Engineer: The target is a bacterial HTH merR-type domain-containing protein: MTTTPEAATITPSMARQHNLTPGQVAEMFNVNPKTVARWASTGVLPSIRTPGGHRRFREADVVALLNR

The starting antibody Fv, numbered sequentially along each chain, is: VH: QVQLVQSGAEVKKPGASVKVSCKASGYTFTSNGIHWVRQAPGQGLEWMGTIYPSVGLTNYAQKFQGRVSMTRDTSTSTVYMELSSLRYEDTAVYYCARLVTRVTEGDEIRVRSYLGYWGQGTLVTVSS VL: QSVLTQPASVSGSPGQSITISCTGTSSNIGRYDSVSWYQQHPGKAPKLMIYEVSKRPSGVSSRFSGSKSGNTASLTISGLQAEDEADYYCFSYTRGLIGVFGGGTKLTVL

This is the structural model for those sequences.
Amino acid sequence: MTTTPEAATITPSMARQHNLTPGQVAEMFNVNPKTVARWASTGVLPSIRTPGGHRRFREADVVALLNR
Amino acid sequence: QVQLVQSGAEVKKPGASVKVSCKASGYTFTSNGIHWVRQAPGQGLEWMGTIYPSVGLTNYAQKFQGRVSMTRDTSTSTVYMELSSLRYEDTAVYYCARLVTRVTEGDEIRVRSYLGYWGQGTLVTVSS
Amino acid sequence: QSVLTQPASVSGSPGQSITISCTGTSSNIGRYDSVSWYQQHPGKAPKLMIYEVSKRPSGVSSRFSGSKSGNTASLTISGLQAEDEADYYCFSYTRGLIGVFGGGTKLTVL
Repeated sequence: MTTTPEAATITPSMARQHNLTPGQVAEMFNVNPKTVARWASTGVLPSIRTPGGHRRFREADVVALLNR
Repeated sequence: QVQLVQSGAEVKKPGASVKVSCKASGYTFTSNGIHWVRQAPGQGLEWMGTIYPSVGLTNYAQKFQGRVSMTRDTSTSTVYMELSSLRYEDTAVYYCARLVTRVTEGDEIRVRSYLGYWGQGTLVTVSS
Repeated sequence: QSVLTQPASVSGSPGQSITISCTGTSSNIGRYDSVSWYQQHPGKAPKLMIYEVSKRPSGVSSRFSGSKSGNTASLTISGLQAEDEADYYCFSYTRGLIGVFGGGTKLTVL
């Protein structure tokens, strides 16, 4: 299980991955979804792809980015 | 114009629960987080936690873990804060406040946030 | 008590300037440029006066200014007026997006 010190302290779902969409992440950060897509492609925000090719994000990784 | 309108005052007995609502208008409800902050009589402001309505993600102050639950209903643009196992020291005015978030990019991404808009407050009195 | 330390009270005369301090640590005020200041009159909700250390929202008098040095943020009010008499709170984030308020400062205008 990958954690950051701050994410591990805060998130109730340390053992489980949440499937957040680029749009949902963009709303949390108050940025354009294209910005989130760029964060994913540059590796700033880790992501996975669904079988349909859509990006998804883990809650723990999003929280870690919010804490920078 | 941004407004946060909270539910009315409540009187509860020790051990009960209270659920305070905060209806948002004048902006895209899912585009920001909402903080809950309380103030006991004659005391300062105390942060309780945050909800991000777009996903329902919550982050609670350690003091309230296990007793607080924050939820939202996107169809009514409303967030809720529920505090259970009420004690006399939970008597306070409870505020919801809209988080305004800005991101700066450089070598590191940084998030800057502040409480730009506040609800009118909800008095919760815990008494026998 | 509060992680952010403010004086319990400050006072000044009309027309003077006063400064309210807010001292934290390298893990909150020293780390983030997110300090904000809130004014609260009795019976009313807090009002944002300063955000991002030194920025004023629209509609807030230029008599209010903010700064920080190291782990200490400061709110300065110049040209004190009777209506400035209120409680003032600093706020900052810590790690994990946990918000913390200072203990508050009562400003009295004599």

Analyst: Every structure and binding outcome here is a prediction from modelled interfaces, not a measurement.

Engineer: How does a candidate with VH V103L and VL R95N fare?

Analyst: It ranks lower than the start, which remains the working design. VH Val103, in CDR-H3, sits against the target's Phe29, Val31 and Trp39, while VL Arg95 only grazes target Asn67. The model cannot place the candidate reliably. Leucine may be too long for that hydrophobic patch, but either substitution could be responsible.

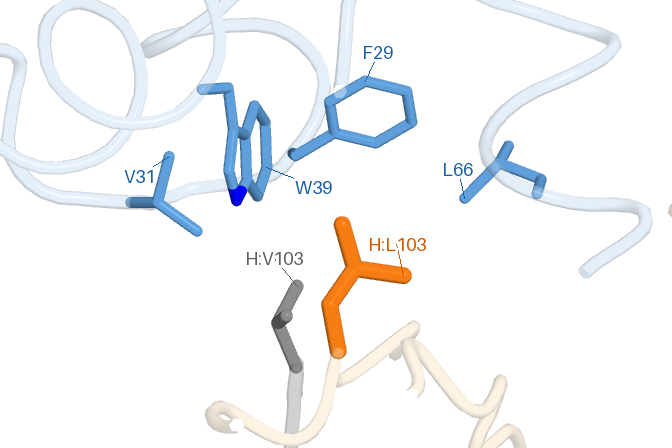
VH V103L beside Phe29, Val31 and Trp39, with the old side chain gray, the new one orange and target residues blue. These views use one predicted model apiece and draw its polar contacts as dashes; only those that persist from model to model count as bonds in the text.

Engineer: What about VH S54G with VL R95H?

Analyst: The ranking is about level, so neither is kept. VH Ser54 in CDR-H2 rests against target Glu27, whereas glycine just brushes Gln24, and VL His95 makes no lasting contact. The backbone hydrogen bond from VH Thr101 to target Asn30 also disappears, apparently at little cost.

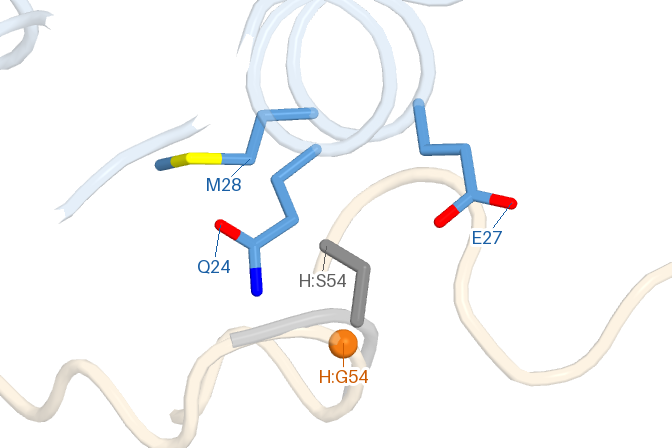
VH S54G near target Gln24, Glu27 and Met28.

Engineer: And VH N59K with VH V103H?

Analyst: The calculation strongly disfavors them. VH Asn59 has no persistent contact to lose, while VH Val103 has its hydrophobic patch. A bulkier, polar histidine plausibly fits poorly there, though the lysine may contribute and the candidate's placement is uncertain.

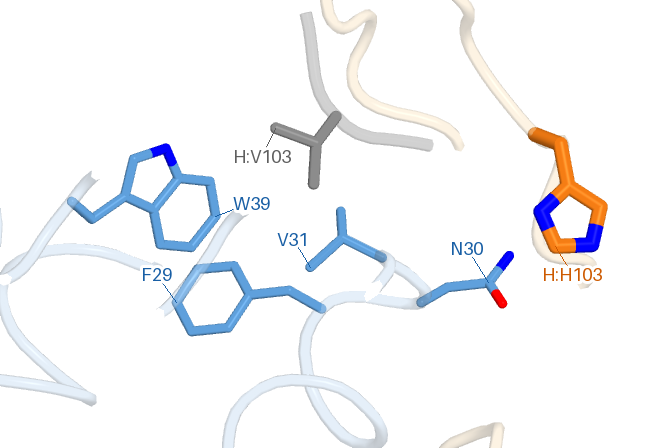
VH V103H laid onto the earlier design's pose, near target Phe29, Val31 and Trp39.

Engineer: Suppose we combine VH Y52M and VL Y32E.

Analyst: That scores below the working design. The VH Tyr52 ring lies against target Met28, and VL Tyr32 in CDR-L1 hydrogen-bonds to the backbone of target Asn67. Both rings are removed, and without a dependable pose their effects cannot be separated.

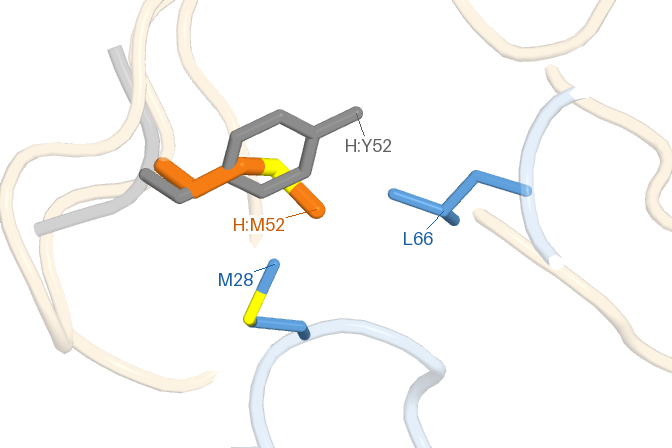
VH Y52M near target Met28 and Leu66.

Engineer: What do VH V55L and VH V103T do?

Analyst: They leave the ranking essentially unchanged and are not carried forward. VH Thr103, shaped much like valine, keeps the same patch and adds a hydrogen bond to the target's Phe29 backbone. VH Leu55 retains target Gln24 but trades Leu20 and Met28 for a backbone hydrogen bond to Glu27. Meanwhile VH Thr30 loses its bond to Glu27, and VH Ile109 leaves target Val44. Gains and losses may cancel.

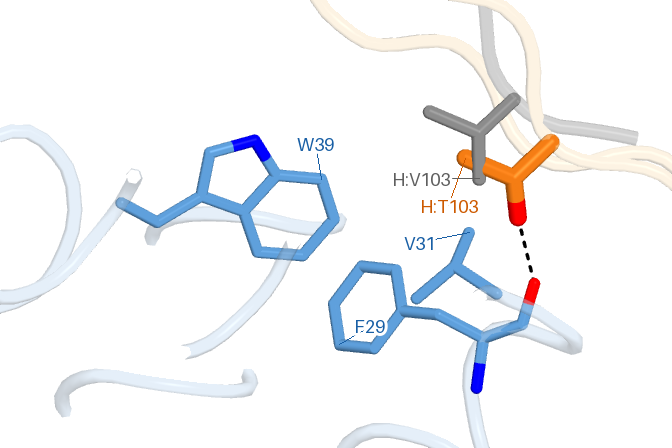
VH V103T beside target Phe29, Val31 and Trp39.

Engineer: How about VH Y52H with VH R110K?

Analyst: By the model, this candidate is less likely to bind. VH Arg110 scarcely reaches target Arg68, and lysine preserves its charge. I therefore suspect the smaller, more polar ring at VH 52 beside target Met28, although no trustworthy pose confirms that.

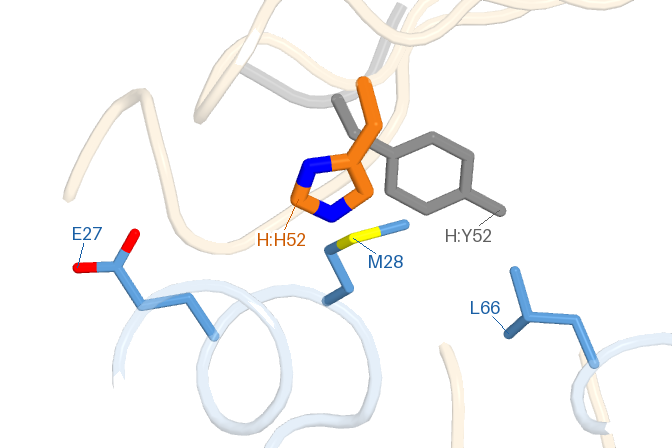
VH Y52H near target Glu27, Met28 and Leu66.

Engineer: What happens with VH I109Y alone?

Analyst: It ranks far worse. VH Ile109 in CDR-H3 nestles among the target's Trp39, Val44 and Leu65. The variant has no well-defined binding arrangement, but a large, rigid ring probably cannot fit where the compact isoleucine does.

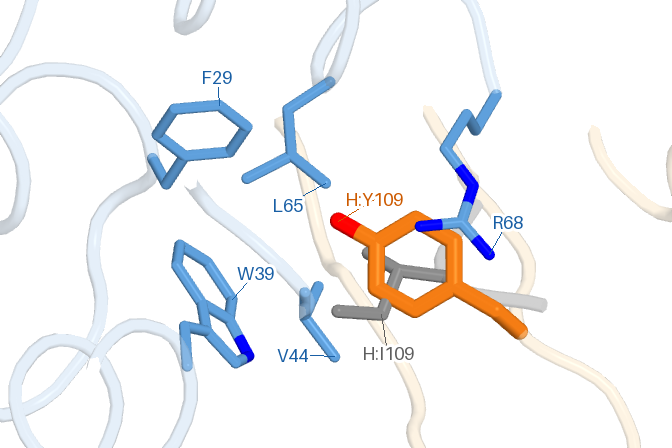
VH I109Y among target Trp39, Val44 and Leu65.

Engineer: And VH T101G by itself?

Analyst: That scores far below the working design. VH Thr101 leans on target Phe29 and makes the backbone bond to Asn30. That bond disappeared earlier without a clear penalty, so losing the side chain or loosening CDR-H3 seems the likelier cause. The model cannot position this variant with confidence.

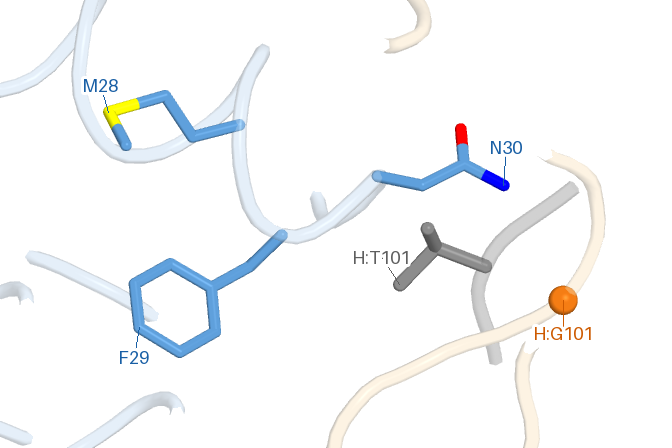
VH T101G laid onto the earlier design's pose, near target Met28, Phe29 and Asn30.

Engineer: Where do VH N32D and VL L97V land?

Analyst: They rank lower. VH Asn32 in CDR-H1 lightly touches target Glu27, which could repel an aspartate. VL Leu97 in CDR-L3 contacts target Leu66 and makes a backbone hydrogen bond to Asn67, and valine has less reach. With the pose unresolved, both explanations remain tentative.

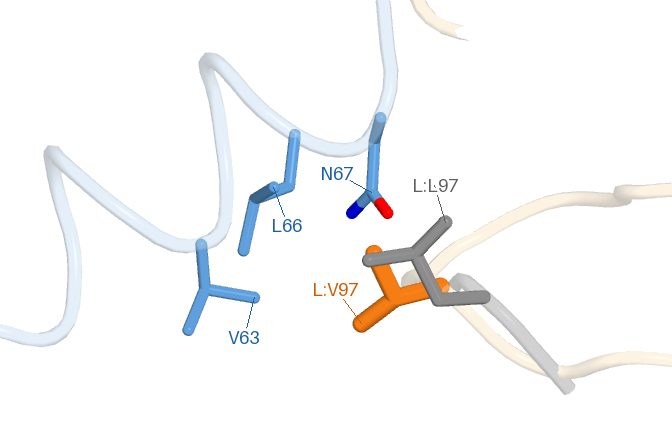
VL L97V near target Val63, Leu66 and Asn67.

Engineer: What about VH I109A with VL L97T?

Analyst: The pair is disfavored by the calculation. Both shorten hydrophobic side chains, one facing the target's Trp39, Val44 and Leu65, the other Leu66. Less buried nonpolar surface is a reasonable guess, since no reliable complex emerges.

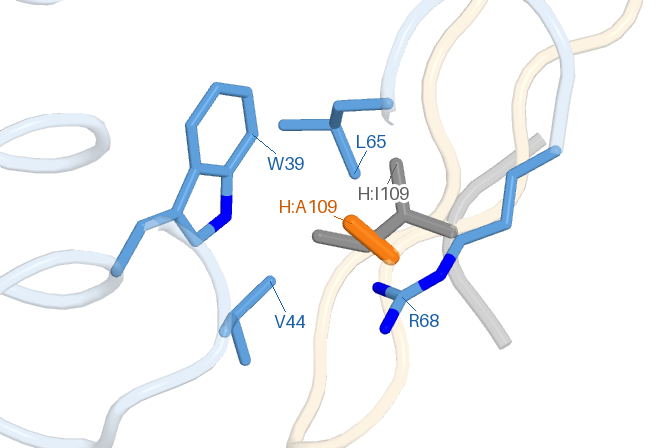
VH I109A near target Trp39, Val44 and Leu65.

Engineer: Take VH T30R together with VH Y52E.

Analyst: This ranks worse, and the start is still the working design. VH Thr30 hydrogen-bonds to target Glu27. Arginine could in principle pair with that acid, but glutamate at VH 52 puts a charge where a ring meets target Met28. The pose is too uncertain to show either effect.

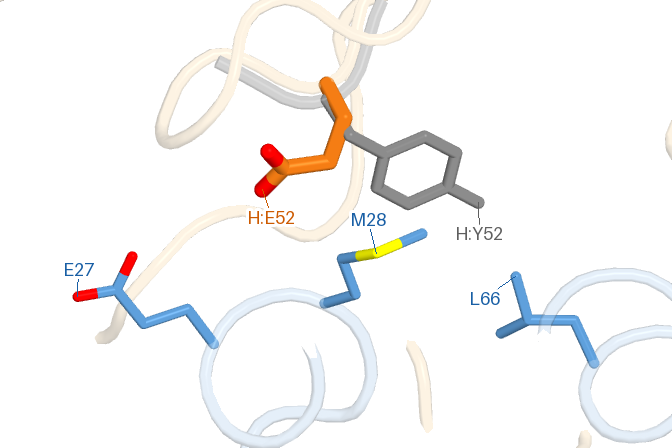
VH Y52E near target Glu27, Met28 and Leu66.

Engineer: How does VL L97Y fare alone?

Analyst: It ranks higher and becomes the working design. Tyrosine keeps leucine's contact with target Leu66 and its backbone bond to Asn67, and now also lies against Asn67. VH Tyr52 gains contact with Leu66, while VH Glu105 stops resting on target Trp39 but still hydrogen-bonds to it. The broader side chain probably covers the end of this target helix better.

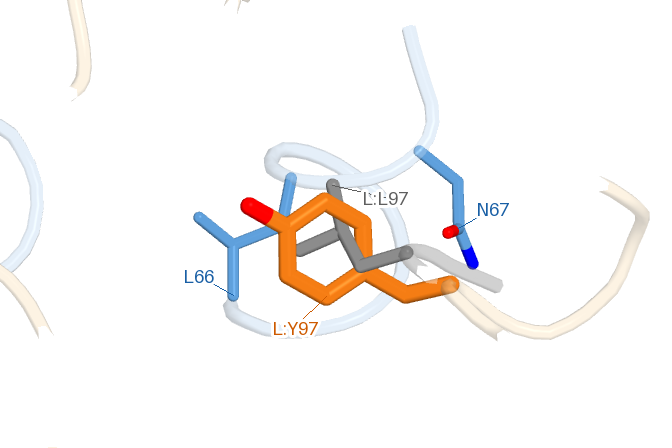
VL L97Y beside target Leu66 and Asn67.

Engineer: From there, what do VH S54G and VL Y97F do?

Analyst: The calculation favors neither design, so serine and tyrosine stay. Glycine gives up the hydrogen bond that VH Ser54 now makes to the target's Gln24 backbone. VL Phe97 keeps target Leu66 but loses Asn67, against which VL Tyr32 settles. A backbone bond between VH Asn32 and target Glu27 also goes, as does VH Ile109's contact with target Leu65. The tie suggests that the ring at VL 97 matters more than its hydroxyl.

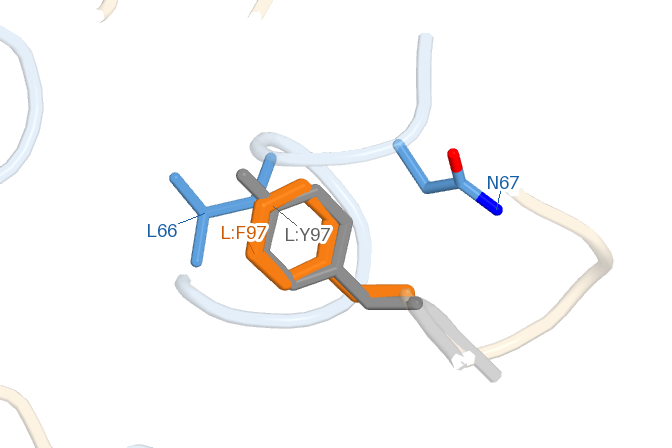
VL Y97F beside target Leu66 and Asn67.

Engineer: And VH T101R with VH E105D?

Analyst: The model makes this candidate less likely to bind. VH Arg101 keeps target Phe29 and reaches Leu66, and VH Leu57 gains target Met28. However, VH Asp105 loses glutamate's salt bridge to target Arg38 and hydrogen bond to Trp39, presumably because it is shorter. VH Thr30 and VH Asn32 also lose their bonds to target Glu27, and VH Ile109 leaves Leu65. The losses appear to dominate, though neither substitution is isolated.

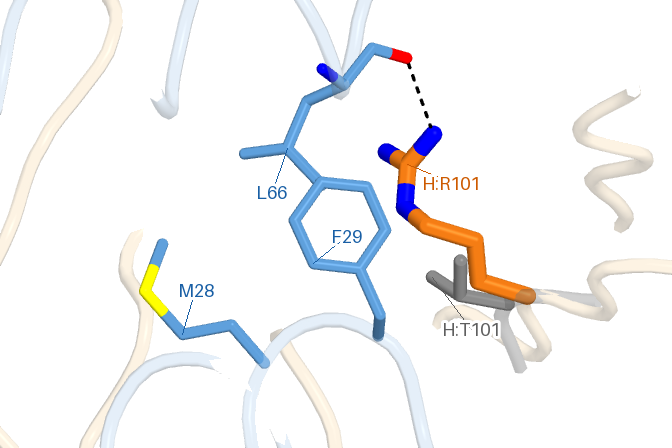
VH T101R near target Met28, Phe29 and Leu66.

Engineer: What about VH Y52F with VH S54N?

Analyst: The calculation favors this pair, and both enter the working design. VH Phe52 keeps tyrosine's contacts with target Met28 and Leu66. VH Asn54 retains the bond to the target's Gln24 backbone, and its amide also lies against and hydrogen-bonds to Glu27, a plausible source of the gain. VL Tyr32 and VL Thr94 pick up contacts with target Asn67, while VH Asn32's backbone bond and VH Ile109's Leu65 contact are lost.

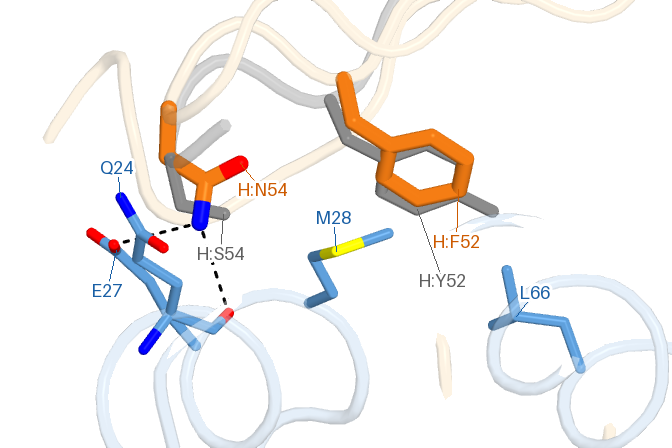
VH S54N and VH Y52F near target Gln24, Glu27, Met28 and Leu66.

Engineer: How do VH T101V and VH S113Q compare with that?

Analyst: They score above it, and both are kept. VH Val101 meets target Phe29 as threonine does, with a methyl replacing the hydroxyl, which should suit an aromatic neighbor. VH Ser113 has no stable contact, whereas the longer glutamine hydrogen-bonds to the target's Leu66 backbone. Either or both could explain the improvement.

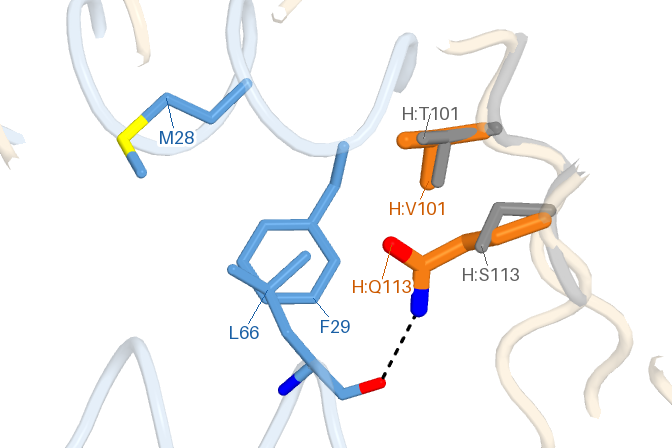
VH T101V and VH S113Q near target Met28, Phe29 and Leu66.

Engineer: What if VH N54S restores the serine?

Analyst: It ranks lower, so asparagine stays. Serine still bonds to the target's Gln24 backbone and touches Glu27, but the hydrogen bond to Glu27 is gone. This isolates a benefit from asparagine, probably through that bond.

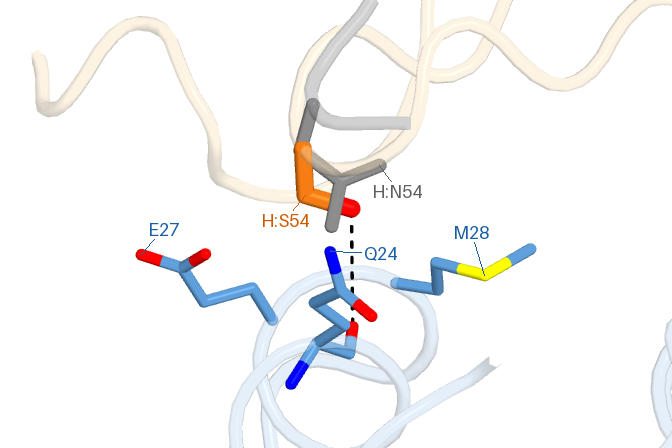
VH N54S near target Gln24, Glu27 and Met28.

Engineer: Which design comes out best overall?

Analyst: The one carrying VL L97Y and VH Y52F, S54N, T101V and S113Q. It ranks far above the start, with a confidently predicted interface. Its sequence is: VH: QVQLVQSGAEVKKPGASVKVSCKASGYTFTSNGIHWVRQAPGQGLEWMGTIFPNVGLTNYAQKFQGRVSMTRDTSTSTVYMELSSLRYEDTAVYYCARLVVRVTEGDEIRVRQYLGYWGQGTLVTVSS VL: QSVLTQPASVSGSPGQSITISCTGTSSNIGRYDSVSWYQQHPGKAPKLMIYEVSKRPSGVSSRFSGSKSGNTASLTISGLQAEDEADYYCFSYTRGYIGVFGGGTKLTVL

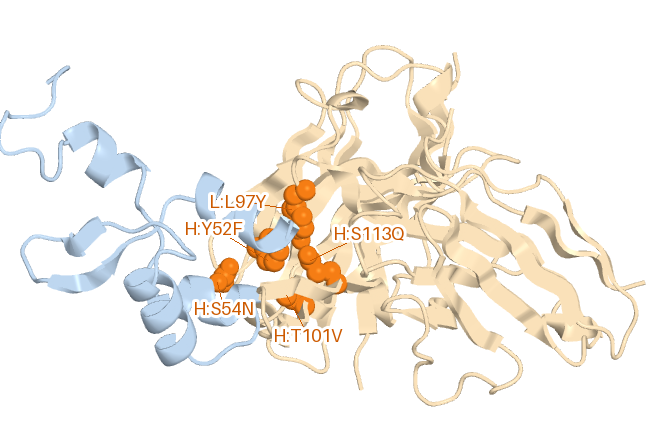
The final complex, with the target pale blue, the binder pale orange and side chains that differ from the start as orange spheres.

Engineer: So what does this target want from a binder?

Analyst: The predictions favor compact, branched side chains on the hydrophobic surface around target Phe29 and Trp39, supplied by VH Val101, Val103, Ile109 and Val111. Threonine appears tolerated at VH 103. They also favor aromatic rings at VH 52, against target Met28 and Leu66, and at VL 97, against Val63, Leu66 and Asn67.

Around these, they favor polar groups with enough reach: VH Asn54 joining VH Thr30 at target Glu27, VH Glu105 at Arg38 and Trp39, and VH Gln113 at the Leu66 backbone. VL Tyr32 and the CDR-L3 backbone hold target Asn67.

The clearest things to avoid are glycine at VH 101 and tyrosine at VH 109. On weaker evidence from paired substitutions, the predictions also disfavor enlarging VH 103, shortening VH 105, VH 109 or VL 97, and putting methionine, histidine or glutamate at VH 52.